The target was a reactive intermediate/imine deaminase from Betaproteobacteria.

Target sequence: MISASGAPSGRGPYPQAVRVGSFIFLSGQGPLDPATDEPISGSFAQQVRQTFHNVEAILAAAGLGLEHIVKITVYLSDLARIPEFNELYKAHMPQPWPARTLVQAGLRQIDVEMDVIAVDPGQALSGDSKQ

Starting antibody Fv, numbered sequentially along its heavy and light chains: VH: EVQLVQSGPELKKPGASVKVSCKASGYTLTKHYINWVRQAPGQGLEWMGWILKSVGKTTYADDFKGRFVFSLDTSVSTAYLQISSLKAEDTAVYYCERENYTDNWGQGTLVTVSS VL: DIQVTQSPSSLSASVGDRVTITCITSTDDKNSVNWYQQKPGKVPKLLISGSTKLQPGVPSRFSGSGSGTDFTLTISSLQPEDVATYYCLQEHATLTTFGQGTKVEIK

Folding the sequences together gives this model.
């Protein structure tokens, strides 16, 4: 189990992330304030930025960064915000971009959530098992 | 407990350069955006842009593309604003500010450009 | 480009008066407007975030409202310490814009 002090600790029955071999599976991250575990009060842009910050903090606790994401699922409360989300996404995500799914979802008190799968290259030596 | 402390006032001639510093305590700079805001004498606030990481995640408002450069030095928890080829119209107070949903402003740095 | 128009540019009112400041945005963006207070010689102070959320330590006479492109800051009973310039700010995508400010004075 992975624990990052710079990301929301969560109030539900789930860890911030789980490592399974070379894969890191993050619990869905929303725009929660890491100090209070409450949704931030802010614009959609601020919510997206805080959500990326929370994802990045959890990845950093595993020695990884946003560049190690291989799959991201984005949940939006309103699909009309896709153009705005894409601008923010391109500003934060390093290339090459991961596989992405984006769907509308009923979200409580927040407008964005991200579900992330990352790969640890120090663990992900695919086809190279002679170490 | 989060504090942003900026460098002192600067007096410069046109054509010179200036580098304003903004030192953060109470959190790491790479975890939050730092906004830069300009206020010319007797004028309103102008958002200049933001920086997230030292390696080039920046956004600039249109009027500030070019001579204005944001940077970070995370080893000393300090953000920088560099202005090149200074003009008289660059005379202003320059603020650094943490994310708009938190109320953390630097004290401001007066840059005066006169011949 | 985001355009934010704030009105009035200045006003004078008596202690106890209700004061209303408006902010019109070019981009329809729910909860996208923050309100700041700047007293002479001081750094700006965040009063309202997300269009309606009063910040800790801000007196309850301040309130924010609005939807779509029309946003309002209200001071229900103006006090002498409320003499300041007030700014609205909108964030949309990667861009941010302040309104031009409203100077509030006591008669």
């Amino acid at each position: 189990m992975i624990s990052a002090s710079g990301a929301p600790s969560g109030r539900g029955p789930y860890p911030q992330a789980v490592r399974v071999g070379s894969f890191i599976f993050l619990s869905g991250q929303g725009p929660l304030d890491p100090a209070t575990d409450e949704p931030i009060s802010g614009s959609f842009a601020q919510q997206v930025r805080q959500t990326f910050h929370n994802v990045e903090a959890i990845l950093a606790a595993a020695g990884l960064g946003l560049e190690h994401i291989v799959k991201i699922t984005v949940y939006l409360s309103d699909l009309a915000r896709i153009p705005e989300f894409n601008e923010l996404y391109k500003a934060h995500m390093p290339q090459p971009w991961p596989a992405r799914t984006l769907v509308q979802a009923g979200l409580r008190q927040i407008d964005v959530e991200m579900d992330v799968i990352a790969v640890d290259p120090g663990q992900a030596l695919s086809g190279d098992s002679k170490q | 407990e989060v504090q942003l402390v900026q460098s002192g006032p600067e007096l410069k001639k046109p054509g010179a350069s200036v580098k304003v510093s903004c030192k953060a305590s109470g959190y790491t700079l790479t975890k939050h955006y730092i906004n830069w805001v300009r206020q010319a004498p007797g004028q309103g606030l102008e958002w200049m842009g933001w920086i997230l990481k030292s390696v080039g995640k920046t956004t600039y408002a249109d009027d500030f593309k070019g001579r204005f450069v944001f940077s970070l030095d995370t080893s000393v928890s300090t953000a920088y604003l560099q202005i090149s080829s200074l003009k008289a119209e660059d005379t202003a107070v320059y603020y650094c500010e943490r994310e708009n949903y938190t109320d953390n402003w630097g004290q401001g740095t007066l840059v005066t450009v006169s011949s | 480009d985001i355009q934010v128009t704030q009105s009035p540019s200045s006003l004078s009112a008596s202690v106890g008066d209700r004061v209303t400041i408006t902010c019109i945005t070019s981009t329809d963006d729910k909860n996208s407007v923050n309100w700041y207070q700047q007293k002479p010689g001081k750094v700006p102070k965040l009063l309202i975030s997300g269009s309606t959320k009063l910040q800790p330590g801000v007196p309850s006479r301040f309130s924010g409202s609005g939807s779509g492109t029309d946003f309002t800051l209200t001071i229900s009973s103006l006090q002498p310490e409320d003499v300041a310039t007030y700014y609205c700010l909108q964030e949309h995508a990667t861009l941010t814009t302040f309104g031009q400010g409203t100077k509030v004075e006591i008669k």

All structures and binding outcomes here were computed, and none was checked by experiment.

The first step was heavy L52Y+V55T+E99D with light S32P. Heavy Leu52 and light Ser32 had grazed the target's His92 and Ser43 respectively, heavy Val55 had no steady partner, and heavy Glu99 formed a salt bridge with target Arg49. The set was predicted to be beneficial and became the running best. Heavy Tyr52 packed on target His92 and hydrogen-bonded to Glu56, while light Pro32 settled against target Gly42 and Ser43. These gains probably outweighed the salt bridge lost by the shorter heavy Asp99.

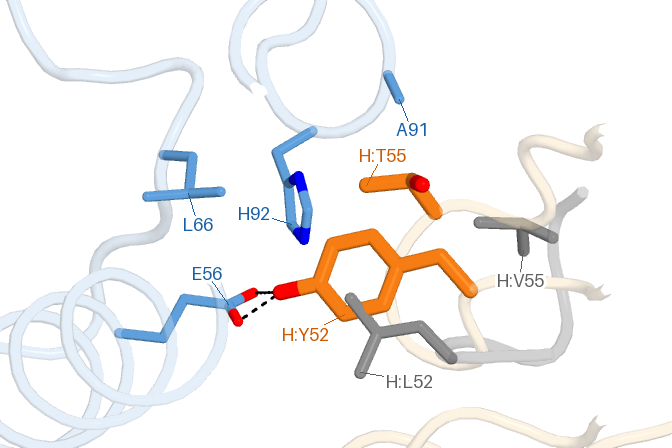
Heavy L52Y+V55T near target Glu56, Ala91 and His92, with old side chains gray, new ones orange and the target blue. Dashes in these pictures mark polar contacts in a single prediction; the discussion ignores those that don't recur across predictions.

Next came heavy Y33F+D99N+Y101W with light K30P. Heavy Tyr33 had packed on target Arg49 and His92, hydrogen-bonding to the latter, and heavy Asp99 skimmed Arg49. Heavy Tyr101 touched target Ser43 and Gln46, and light Lys30 made a backbone hydrogen bond with target Arg81. Predicted affinity was lower. Heavy Phe33 kept its packing but lacked the hydroxyl for bonding, and heavy Trp101 shifted to target Asp33, Ile40 and Gln50. Either change may have hurt.

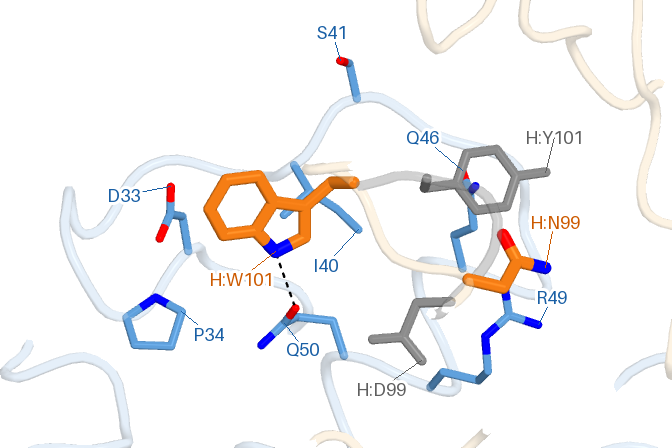
Heavy Y101W+D99N near target Ile40, Arg49 and Gln50, with the old binder laid onto the new pose.

Heavy D99T with light S49I+E91G altered light Glu91, which was salt-bridged to target Arg49, and two residues that only brushed target Arg49 and Ser41. The design came out far behind in the prediction. No reliable pose emerged, but removing both acids near Arg49 was a plausible cause.

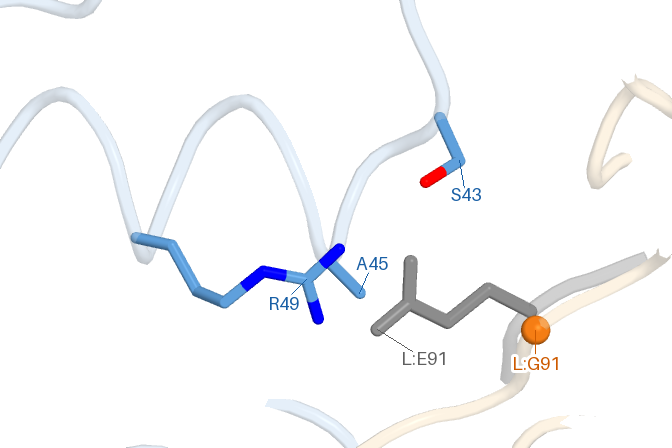
Light E91G with target Ser43, Ala45 and Arg49.

The following step combined heavy Y52F with light K30E+S49T+G50D. Heavy Tyr52 had bonded to target Glu56 and light Lys30 to target Arg81, while light Ser49 and Gly50 hardly reached target Ser41. The modelled interaction got weaker. Heavy Phe52 lost the Glu56 bond, and light Glu30 gained a salt bridge with Arg81 but sat near the like-charged target Asp78. Those costs apparently outweighed light Asp50's new bond to Ser41.

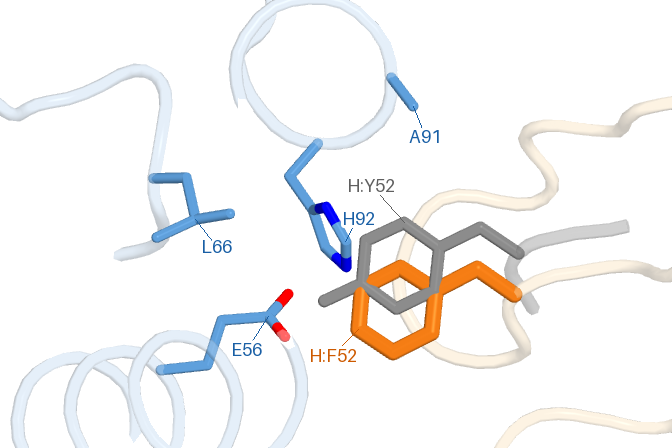
Heavy Y52F with target Glu56, Ala91 and His92.

In heavy K57R with light T94S, the lysine had packed on target Ala91 and bonded to the backbone of Lys90 and Met93, and the threonine rested on target Leu88. This pair ranked lower. Heavy Arg57 lost the Met93 bond, and light Ser94 traded its packing for a hydrogen bond to target Glu87, perhaps a poor exchange beside a nonpolar patch.

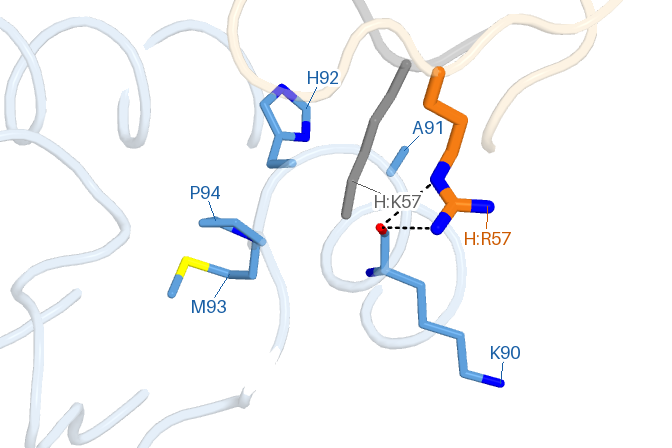
Heavy K57R with target Lys90, Ala91 and Met93.

Heavy Y52L with light K30P again replaced the residues bonded to target Glu56 and Arg81. The combination was predicted to be deleterious. Heavy Leu52 still packed on target His92, but both it and heavy Ser54 were left without a bond to Glu56, and light Pro30 only grazed Arg81. The lost polar contacts were the likely cost.

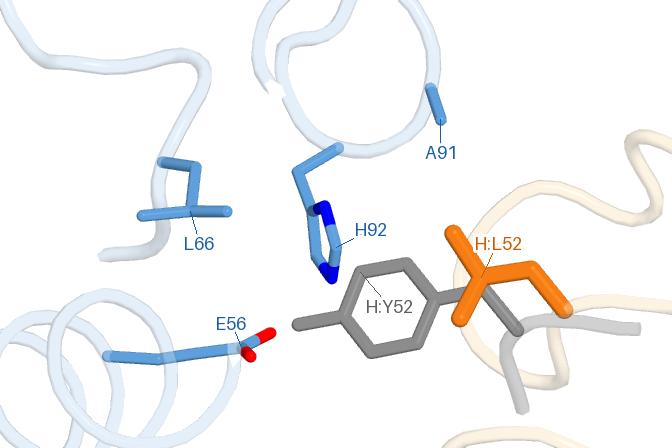
Heavy Y52L with target Glu56, Ala91 and His92.

Heavy Y52I+S54L with light P32L changed the heavy residues bonded to target Glu56 and the proline lying on target Gly42 and Ser43. Predicted affinity fell. Heavy Ile52 and Leu54 packed on target His92 and Leu66, but neither could hydrogen-bond to the acid. Light Leu32 kept the proline's contacts, yet neighboring light Asn31 let go of target Phe44 and Glu84, suggesting that the rigid proline had helped position it.

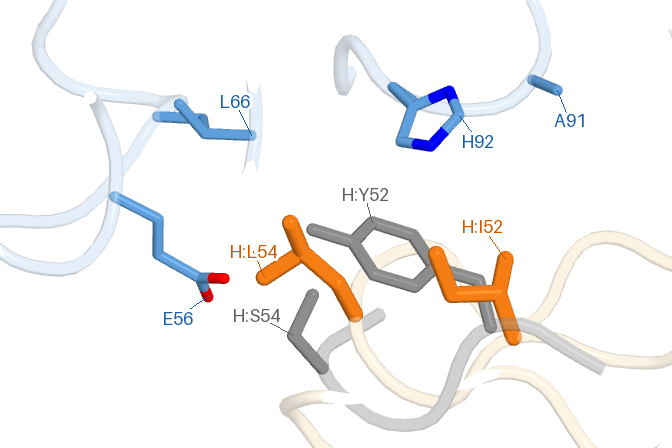
Heavy Y52I+S54L with target Glu56, Leu66 and His92.

Light S49K+T94Q replaced a framework serine at the edge of target Ser41 and the threonine on target Leu88. It came out behind in the prediction. Light Lys49 bonded to the Ser41 backbone, and light Gln94 moved onto target Glu87 and Ala91. The contacts did not clearly explain the decline.

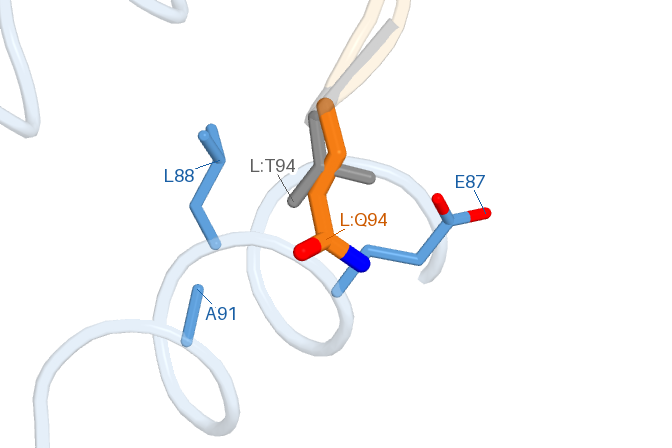
Light T94Q with target Glu87, Leu88 and Ala91.

Then came heavy K31R+H32Y+Y52L. Heavy Lys31 had made a backbone hydrogen bond with target His53, heavy His32 had no stable contact, and heavy Tyr52 engaged target Glu56 and His92. The modelled interaction got stronger, making this the running best. Heavy Arg31 packed on His53 and formed a salt bridge with Glu56, while heavy Tyr32 found no steady partner. Heavy Leu52 was probably acceptable now because the arginine had taken over Glu56.

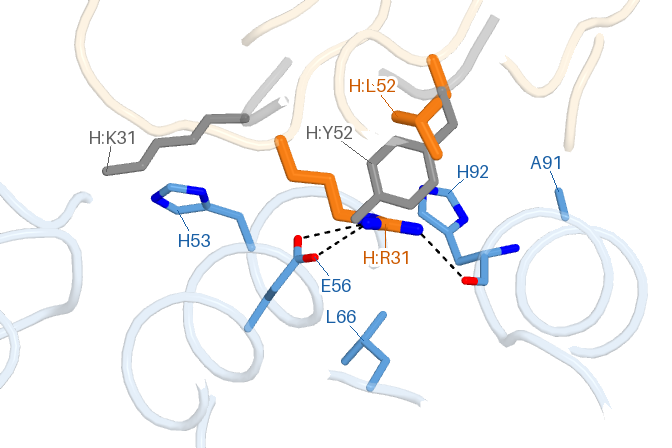
Heavy K31R+Y52L with target His53, Glu56 and His92.

Heavy R31G+K53E+T55A+D99E changed that arginine, two residues without steady contacts, and heavy Asp99, by now salt-bridged to target Arg49. The result ranked lower. Heavy Glu99 preserved its bridge, but heavy Gly31 scarcely reached target His53 or Glu56. A restored hydrogen bond from heavy Ser54 to Glu56 seemed not to make up for the arginine.

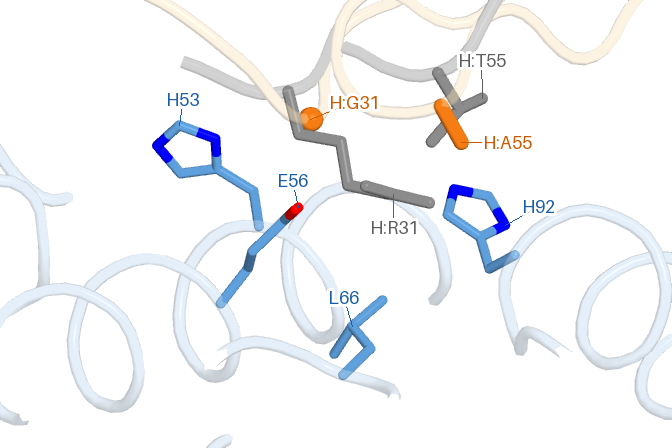
Heavy R31G+T55A with target His53, Glu56 and His92.

Light D29N+T94I involved two loose contacts, the aspartate near target Arg81 and Glu84 and the threonine near target Glu87, Leu88 and Ala91. Predicted affinity was higher, and the pair joined the running best. Light Ile94 packed on Glu87, and light His92 gained a hydrogen bond to Glu84. Light Asn29 stayed peripheral, though removing a negative charge near Glu84 may have helped.

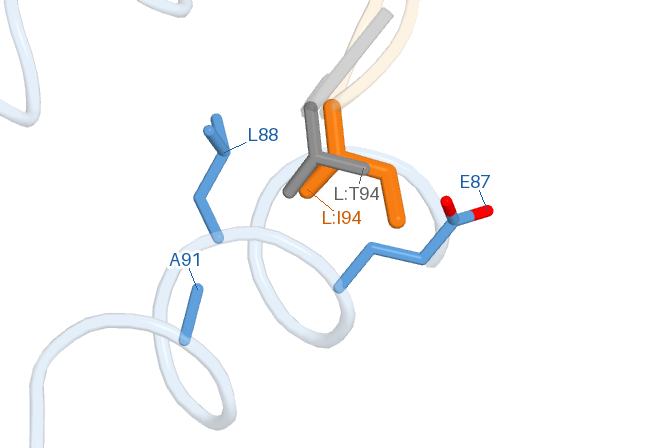
Light T94I with target Glu87, Leu88 and Ala91.

Heavy R31N with light N31S+H92Y+A93K followed. Heavy Arg31 had held target Glu56, light Asn31 and His92 hydrogen-bonded to target Glu84, and light Ala93 lay on Glu84 and Glu87. The set was predicted to be strongly deleterious. Light Lys93 kept the alanine's contacts, but the Glu56 salt bridge vanished, as did the bonds from light positions 31 and 92. Weakening separate polar anchors together likely explained the size of the drop.

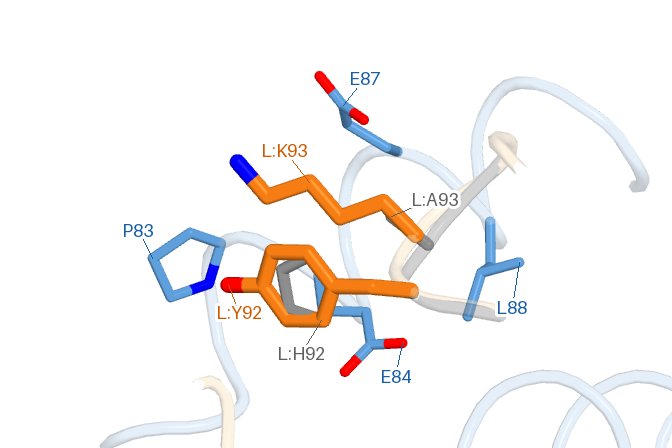
Light A93K+H92Y with target Glu84, Glu87 and Leu88.

Another step joined heavy N100Q with light P32Q+S49L+E91L. Heavy Asn100 had no steady partner, light Pro32 covered target Gly42 and Ser43, light Ser49 bonded to target Ser41, and light Glu91 held target Ser43 and Arg49. The modelled interaction got much weaker. Light Leu91 packed against Arg49 without offsetting its charge, a likely penalty. Light Leu49 could only pack on Ser41, and with the proline gone, light Asn31 again lost its bonds.

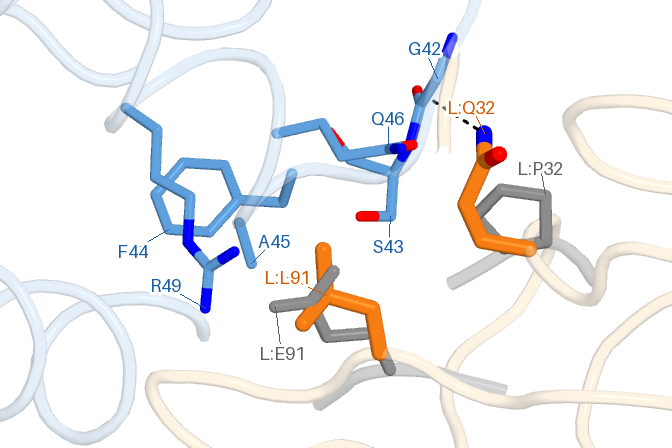
Light E91L+P32Q with target Gly42, Ser43 and Arg49.

Heavy L52Y with light A93G replaced the leucine on target His92 and the alanine on target Glu84 and Glu87. The design ranked lower. Heavy Tyr52 regained its bond to target Glu56, while light Gly93 kept its backbone bond to Glu84 but lost its packing. The missing methyl group and a floppier loop may have cost more than the tyrosine added.

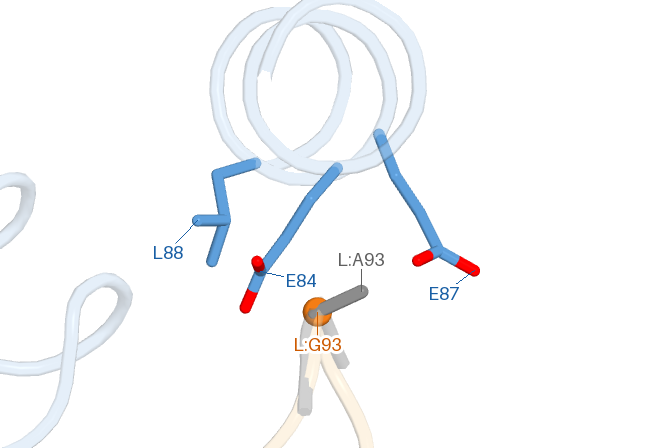
Light A93G with target Glu84, Glu87 and Leu88.

The overall best carried heavy K31R+H32Y+V55T+E99D and light D29N+S32P+T94I. It ranked far higher than the start, with a confidently predicted interface.

Its sequence: VH: EVQLVQSGPELKKPGASVKVSCKASGYTLTRYYINWVRQAPGQGLEWMGWILKSTGKTTYADDFKGRFVFSLDTSVSTAYLQISSLKAEDTAVYYCERDNYTDNWGQGTLVTVSS VL: DIQVTQSPSSLSASVGDRVTITCITSTDNKNPVNWYQQKPGKVPKLLISGSTKLQPGVPSRFSGSGSGTDFTLTISSLQPEDVATYYCLQEHAILTTFGQGTKVEIK

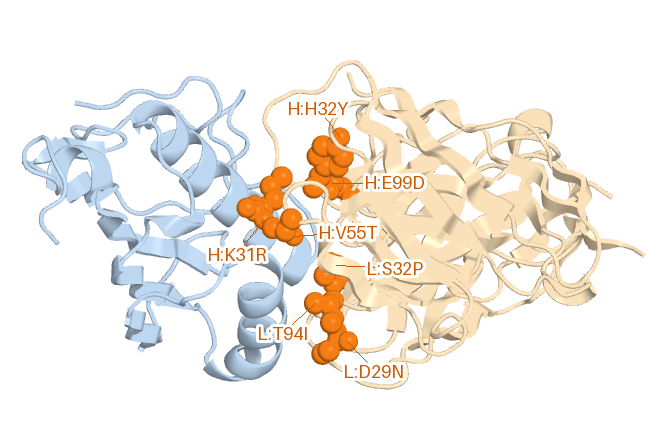
The whole final complex, with the target pale blue, the binder pale orange and side chains that differ from the start as orange spheres.

The predictions favored matching the charged residues on the target's helices, although every step bundled mutations, so individual roles remained inferences. Target Arg49 was best met by glutamate at light 91, supported by heavy Asp99 and Tyr33. Target Glu56 needed a polar partner, preferably arginine at heavy 31, which left leucine sufficient at heavy 52 against target His92. Target Glu84 suited hydrogen bonds from light Asn31 and His92, with light Ala93 and Ile94 providing nonpolar packing toward target Glu87. Light Pro32 fitted the target's Gly42–Ser43 loop, and lysines at light 30 and heavy 57 complemented target Asp78 and the Lys90 backbone.

The models argued against removing the acid at light 91, leaving Glu56 unpaired, placing an acid near Asp78, replacing light Pro32 or trimming packed side chains to glycine.